# Recognition of a bacterial DUF1788 protein by a nanobody

A phenylalanine projects from a helix of the target, a bacterial DUF1788 domain-containing protein, and a 118-residue nanobody gathers loop and framework side chains around its ring. None of these binders has been made or assayed, and all structures and outcomes are computed.

Target sequence: MSDWKRRLTQDLEPVLMADDPRPQISAYHDMPYAIFRYLPEHEFAVRQEVALLRTRLEQAGKRVTVISLARCLQEAFAREGLSMKRIMQAEKRTGTDRMVATVHGILSHRQPLDDLVAEHMPAEADPRRDVVFITRAGALFPFYRTSSLLEQLKGKVHVPSVLFYPGELDGAAGLRFMGVLDAEHNYRPKIF

Starting nanobody: EVQLLESGGGEVQPGGSLRLSCAASGFTLSDYDMHWYRQAPGKQREWVSTILEFGFALYAESVKGRFTISRDNAKNTLYLQMSSLRAEDTAVYYCARDSVFALDEPVWGQGTLVTVKP

Numbering runs sequentially along each chain, without an antibody scheme. The phenylalanine is target Phe44, met by binder His35, Tyr37, Asp98, Pro106 and Trp108. The binder's CDR3 loop runs past target Arg47, Ser68 and Arg136, while CDR2 covers a patch rich in methionine and phenylalanine. Each candidate is built from and compared with the reference, the best design so far.

## 1. Phenylalanine 56 to leucine, serine 99 to lysine

Binder Phe56 rests on target Phe141, and Ser99 has a backbone hydrogen bond with target Arg136. The candidate ranks far worse, so the starting design remains the reference. No reliable binding geometry emerges. Lost aromatic contact or a positive charge beside the arginine could be responsible.

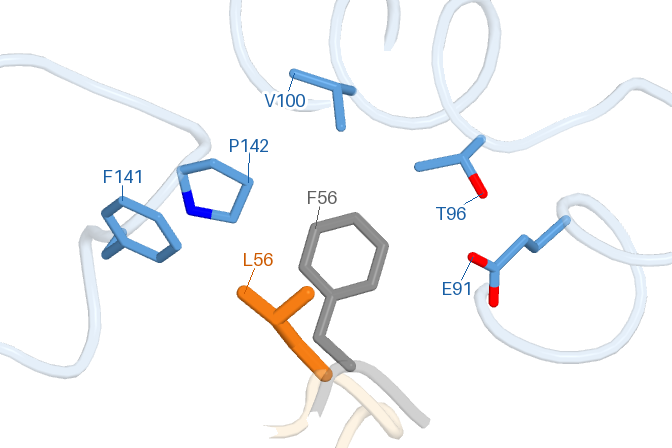
Binder phenylalanine 56 (old side chain, gray) to leucine (new, orange), with target residues including Phe141 and Pro142 in blue. Dashes in these pictures mark polar contacts in a single prediction; the text counts only contacts that most of the models share.

## 2. Alanine 102 to glycine

In CDR3, Ala102 lies against target Val66 and Ser68. Removing its methyl group is predicted to destabilize the complex greatly, and the alanine stays. The binder cannot be placed with confidence. Glycine offers less surface and more backbone freedom, which this version of the loop may be unable to afford.

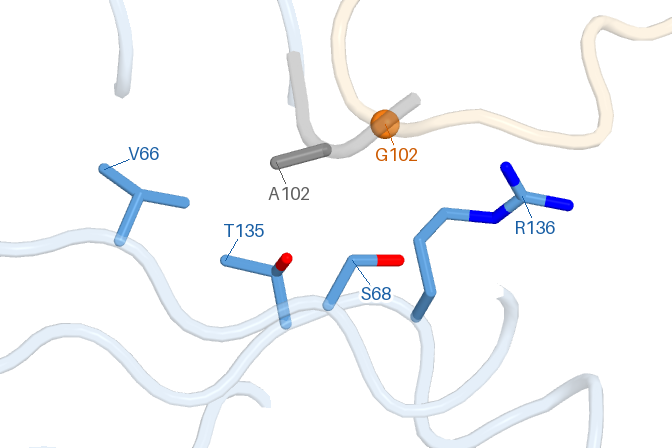
Binder alanine 102 to glycine, beside target Val66 and Ser68.

## 3. Leucine 103 to asparagine, aspartate 104 to serine

Binder Leu103 sits on target Val50, Ala51 and Val66, while Asp104 shares a backbone hydrogen bond with target Arg47. The pair is far inferior by the score and is dropped. The docking is uncertain, but a polar amide plausibly suits that nonpolar patch poorly. The serine's effect cannot be separated.

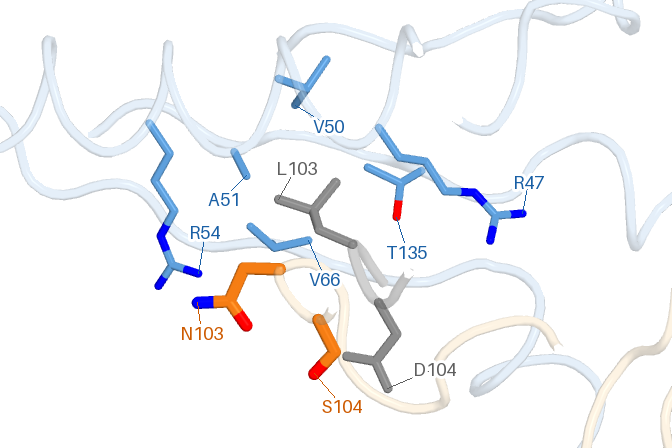
Binder leucine 103 to asparagine and aspartate 104 to serine, near target Arg47, Val50, Ala51 and Val66.

## 4. Leucine 103 to isoleucine

This substitution moves the branch in the side chain that covers target Val50, Ala51 and Val66. A weaker binder is expected, and the reference is unchanged. No dependable pose is available to explain why. Branching nearer the backbone may fit awkwardly in the loop as it stands.

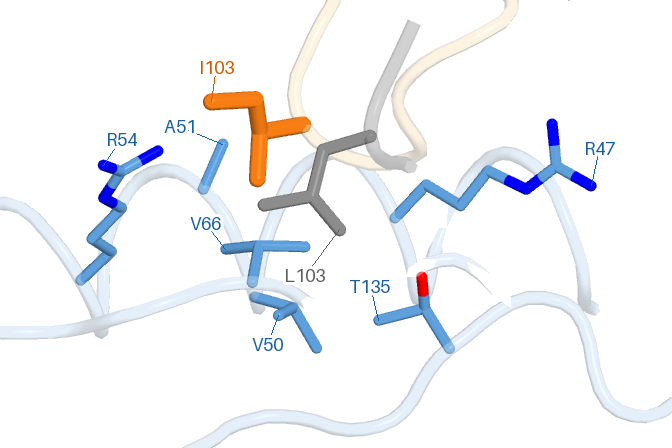
Binder leucine 103 to isoleucine, facing target Val50, Ala51 and Val66.

## 5. Leucine 58 to phenylalanine

Leu58 of CDR2 only grazes target Met178 and Val180. A ring here is predicted to be very harmful and is not kept. The arrangement of the partners becomes doubtful. Crowding is one possibility, since a light contact need not mean there is room to spare.

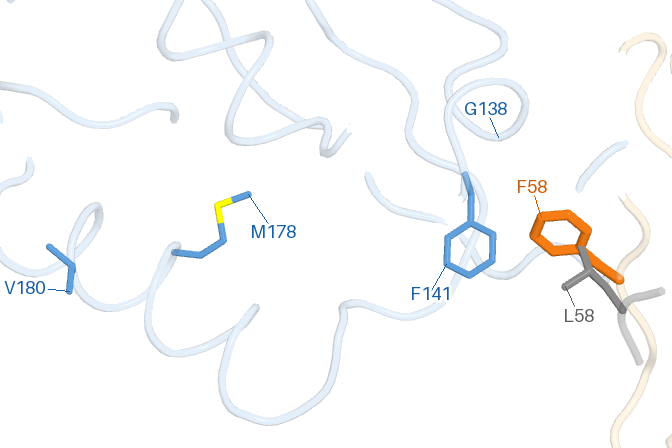
Binder leucine 58 to phenylalanine, near target Phe141, Met178 and Val180.

## 6. Alanine 96 to tryptophan

At the base of CDR3, Ala96 is just within reach of target Phe44. With tryptophan the design ranks much worse, leaving the reference in place. There is no trustworthy pose, but so large a ring may disturb the binder residues already surrounding Phe44.

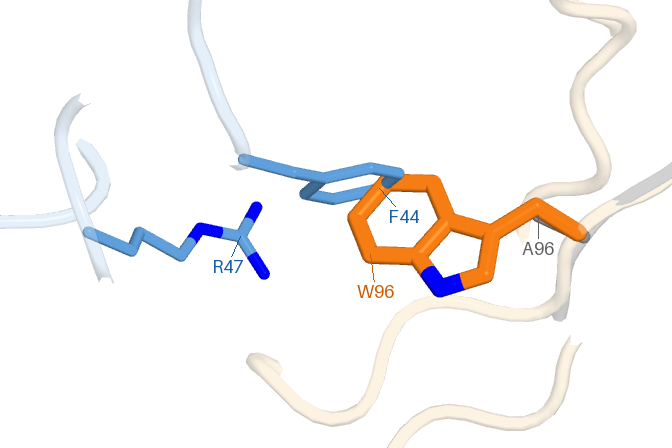
Binder alanine 96 to tryptophan, overlaid on the reference pose beside target Phe44 and Arg47.

## 7. Valine 100 to leucine, phenylalanine 101 to glutamate, leucine 103 to isoleucine

In CDR3, Val100 touches target Ala70 and Gln74, Phe101 leans on target Arg71, and Leu103 covers target Val50, Ala51 and Val66. Together the substitutions are predicted to stabilize the complex greatly, and this candidate becomes the reference.

Glu101 forms a salt bridge with Arg71, which Leu100 now also reaches. Their backbone hydrogen bonds, with target Arg136 and Ser68 respectively, persist, and binder Ala102 gains one with target Thr135. Ile103 loses touch with Val66. Charge pairing and a better seated loop are plausible causes, though no single substitution can be credited. Isoleucine, unfavorable alone, may suit its new neighbors or simply be carried by them.

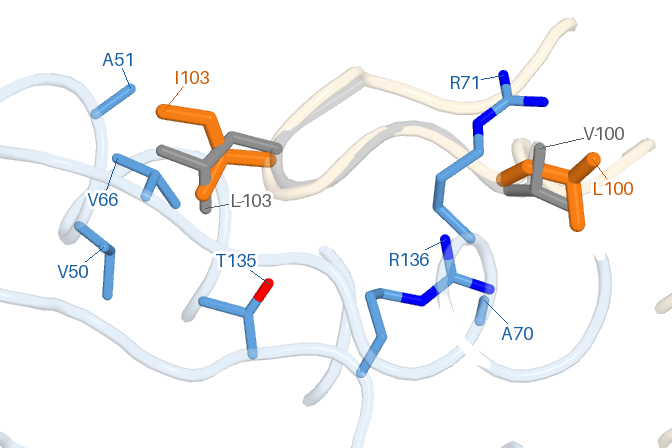
Binder valine 100 to leucine and leucine 103 to isoleucine, with target Val50, Ala51, Ala70 and Arg71.

## 8. Serine 99 to threonine

Binder Ser99 meets target Arg136 through a backbone hydrogen bond. Threonine is superior by the score and joins the reference. The bond remains, binder Leu52 gains contact with target Phe141, and Ile103 reaches target Val66. Because these gains lie elsewhere, the branched side chain may act by steadying the loop.

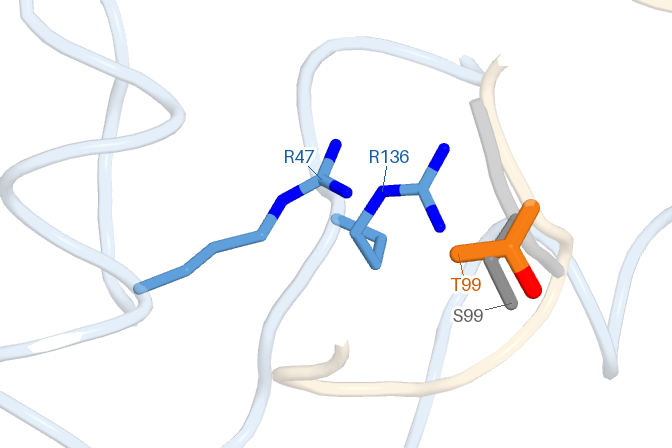
Binder serine 99 to threonine, beside target Arg47 and Arg136.

## 9. Threonine 99 to asparagine, alanine 102 to arginine, isoleucine 103 to threonine

Binder Thr99 and Ala102 have backbone hydrogen bonds with target Arg136 and Thr135, and Ile103 occupies the patch around target Val50. The candidate is expected to be a much weaker binder and is set aside. Its position is unresolved. Arginine may be too bulky beside target Val66 and Ser68, and threonine at 103 supplies less nonpolar surface.

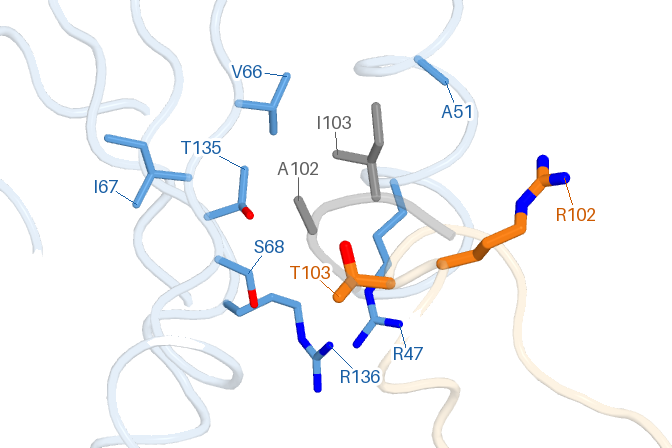
Binder alanine 102 to arginine and isoleucine 103 to threonine, overlaid on the reference pose near target Ala51, Val66 and Ser68.

## 10. Glutamate 53 to threonine

Glu53 of CDR2 lies along target Met84. The substitution is predicted to be harmful, so glutamate stays. Thr53 still touches Met84, but binder Asp31 loses its salt bridge with target Lys85, and binder Phe54 parts from target Met88. The shorter, branched residue may shift the neighboring loops.

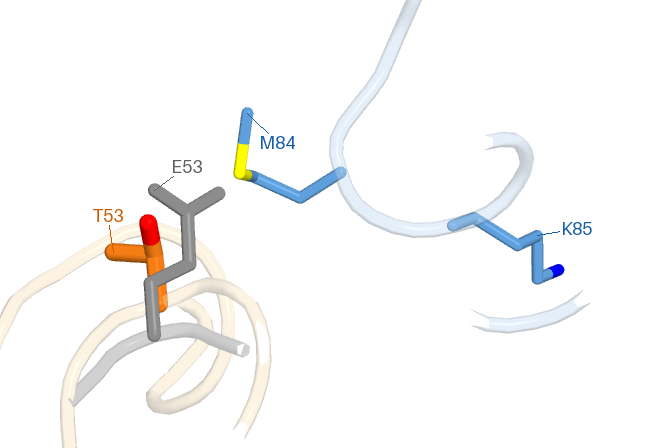
Binder glutamate 53 to threonine, with target Met84 and Lys85.

## 11. Glutamate 53 to phenylalanine, glutamate 105 to tyrosine

Binder Glu53 contacts target Met84, while Glu105 touches and hydrogen bonds with target Gln48. This candidate ranks far worse and is discarded. Phe53 meets target Phe77 instead, and Tyr105 lies against target Phe44 and Gln48 without the hydrogen bond. Binder Asp31 again loses target Lys85. The new aromatic contacts apparently fail to repay the lost polar ones.

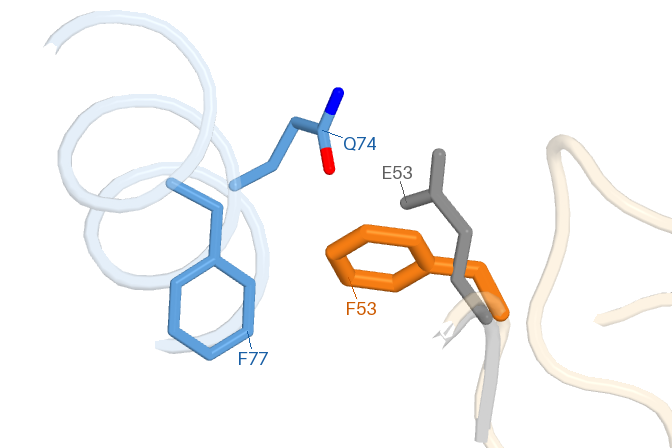
Binder glutamate 53 to phenylalanine near target Gln74 and Phe77, with the old binder overlaid on the new pose.

## 12. Leucine 52 to isoleucine, threonine 99 to phenylalanine, glutamate 101 to arginine

Binder Leu52 touches target Phe141, Thr99 bonds with target Arg136, and Glu101 pairs with target Arg71. The combination is predicted to destabilize the complex severely, and the reference holds. No credible pose results. Arginine facing Arg71 would likely be repelled, although bulk at 99 or altered branching at 52 may also matter.

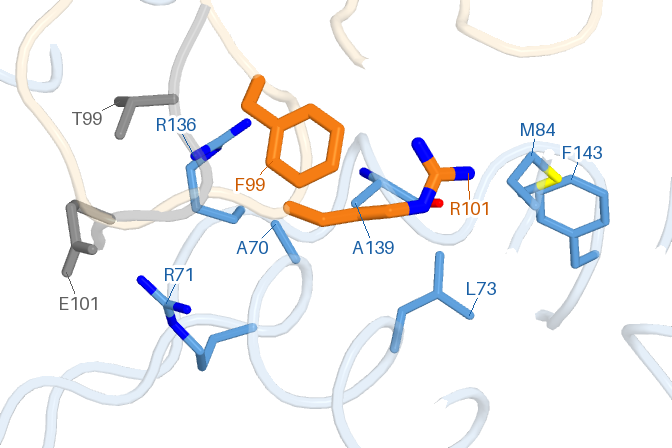
Binder glutamate 101 to arginine and threonine 99 to phenylalanine, overlaid on the reference pose near target Arg71, Arg136 and Phe143.

## 13. Aspartate 31 to tyrosine, leucine 52 to isoleucine, proline 106 to leucine

Asp31 of CDR1 pairs with target Lys85, while binder Leu52 and Pro106 rest on target Phe141 and Phe44. By the score the result is greatly inferior, and nothing is carried forward. Its contacts are too uncertain to assign a cause, though tyrosine gives up a charge and leucine gives up proline's rigidity.

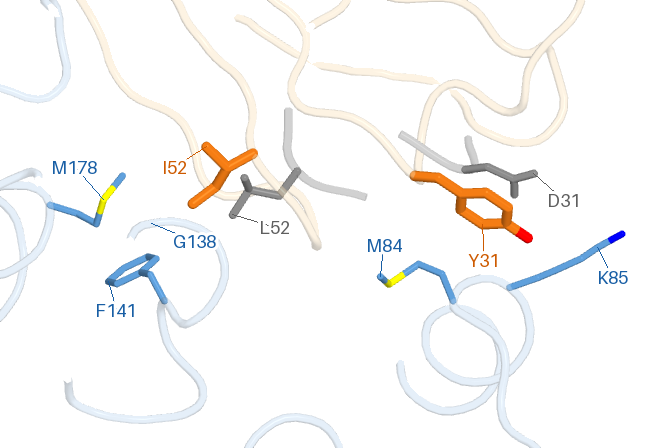
Binder aspartate 31 to tyrosine and leucine 52 to isoleucine, with target Met84, Lys85 and Phe141.

## 14. Phenylalanine 54 to methionine, aspartate 98 to isoleucine

Binder Phe54 nestles among target Met84, Met88, Met99, Pro142 and Phe143. Binder Asp98 touches target Phe44 and forms salt bridges with Arg47 and Arg136. Replacing both is predicted to be very harmful, and neither change is kept. The binding mode is unclear, but isoleucine would presumably leave those arginines without their countercharge.

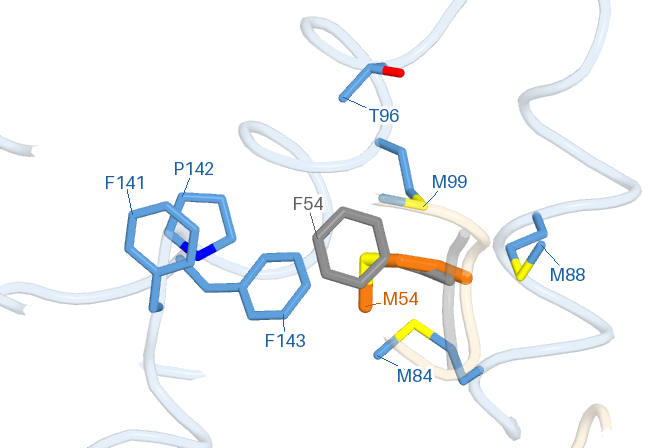
Binder phenylalanine 54 to methionine, overlaid on the reference pose among target Met84, Met88, Met99 and Phe143.

## 15. Phenylalanine 54 to leucine, aspartate 98 to arginine

The same binder residues change: the ring in the methionine-rich pocket and the acid paired with target Arg47 and Arg136. A far weaker binder is expected, so the reference stands. No convincing geometry is found. Leucine may underfill the pocket, and arginine would bring like charges together.

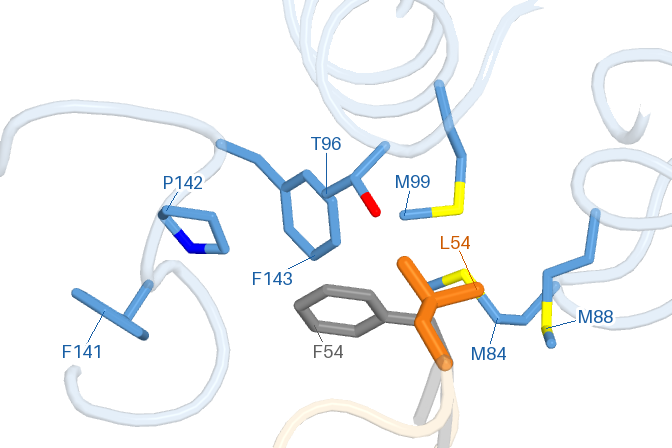
Binder phenylalanine 54 to leucine, overlaid on the reference pose among target Met84, Met88, Pro142 and Phe143.

## 16. Aspartate 98 to threonine

Here only the binder's partner for target Arg47 and Arg136 changes. The design ranks much worse, and aspartate is retained. Even this small polar replacement leaves the pose in doubt, which suggests that the position needs its negative charge. That reading also fits the isoleucine and arginine candidates.

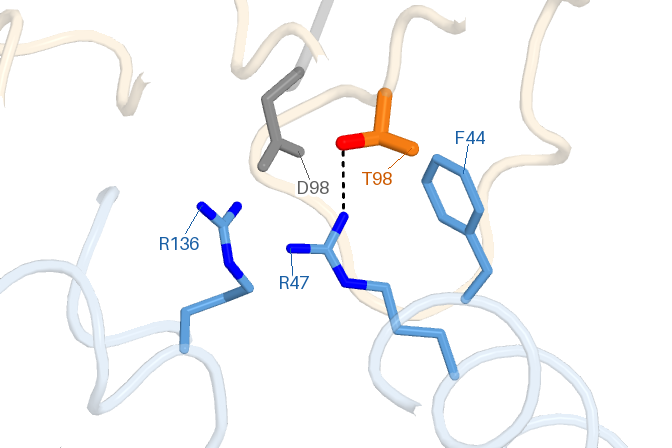
Binder aspartate 98 to threonine, with target Phe44, Arg47 and Arg136.

## 17. Phenylalanine 54 to methionine, proline 106 to leucine

Binder Phe54 fills the methionine-rich pocket, and Pro106 borders target Phe44. The pair is predicted to destabilize the complex strongly and is not adopted.

Met54 stays in the pocket but misses target Pro142, and Leu106 still touches Phe44. Binder Trp47 gains target Pro40, yet His35 and Asp98 lose Phe44, and Leu52 loses target Phe141. The fit around both target rings seems to loosen, through either substitution or both.

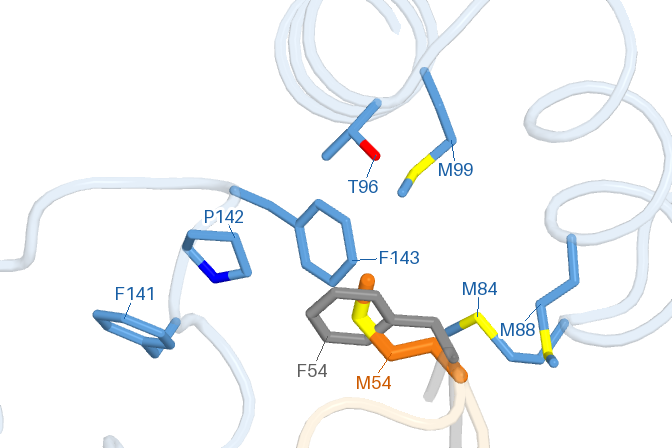
Binder phenylalanine 54 to methionine, with target Met84, Met88, Met99, Pro142 and Phe143.

## 18. Alanine 102 to glycine, glutamate 105 to serine

Binder Ala102 touches target Val66 and Ser68 and has a backbone hydrogen bond with Thr135, while Glu105 bonds with target Gln48. The pair is predicted to be helpful and enters the reference.

Gly102 keeps the backbone bond but gives up the packing, and Ser105 merely brushes Gln48, so the contacts do not explain the gain. Glycine alone ranks far worse in candidate 2. The remodeled loop may now tolerate it, or the serine may outweigh its cost.

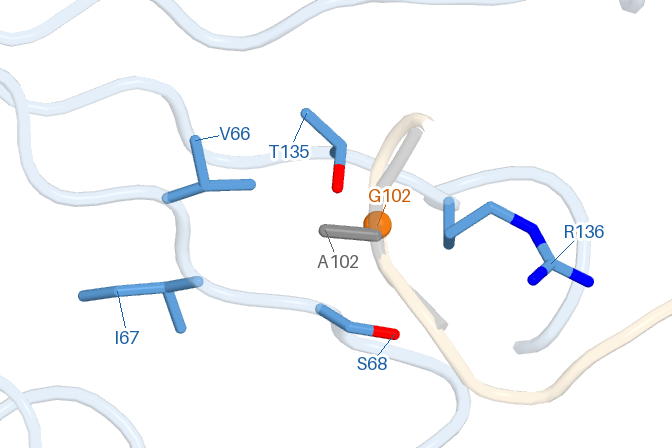
Binder alanine 102 to glycine, beside target Val66, Ser68 and Thr135.

## What the target asks of a binder

Candidate 18 is the best design overall. It ranks far better than the start, and its interface is predicted with confidence. It carries Thr99, Leu100, Glu101, Gly102, Ile103 and Ser105, all in CDR3.

Final sequence: EVQLLESGGGEVQPGGSLRLSCAASGFTLSDYDMHWYRQAPGKQREWVSTILEFGFALYAESVKGRFTISRDNAKNTLYLQMSSLRAEDTAVYYCARDTLEGIDSPVWGQGTLVTVKP

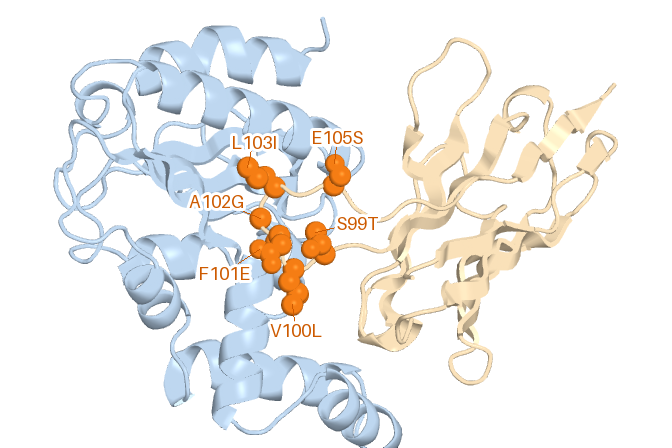
The whole final complex, with the target pale blue, the binder pale orange and side chains that differ from the start as orange spheres.

The predictions favor acidic binder residues opposite the target's basic ones: Asp98 at Arg47 and Arg136, Glu101 at Arg71, and Asp31 at Lys85. Of these, only Asp98 is supported by a substitution made alone.

They also favor closely fitted nonpolar contacts. Binder His35, Tyr37, Pro106 and Trp108 surround target Phe44, aromatic Phe54 fills the methionine-rich pocket, and Phe56 covers target Phe141. Aliphatic side chains suit position 100, against target Ala70, and position 103, against target Val50, Ala51 and Val66. Along the hydrogen-bonded CDR3 backbone, the preference is for threonine at 99 and a small residue at 102, and in CDR2 for keeping glutamate at 53.

The predictions disfavor large rings at binder positions 58 and 96, as well as combinations that bring positive charge to 98, 99, 101 or 102 or a polar side chain to 103. Gly102 and Ile103 are favored only alongside other CDR3 substitutions, so the loop is best judged as a whole.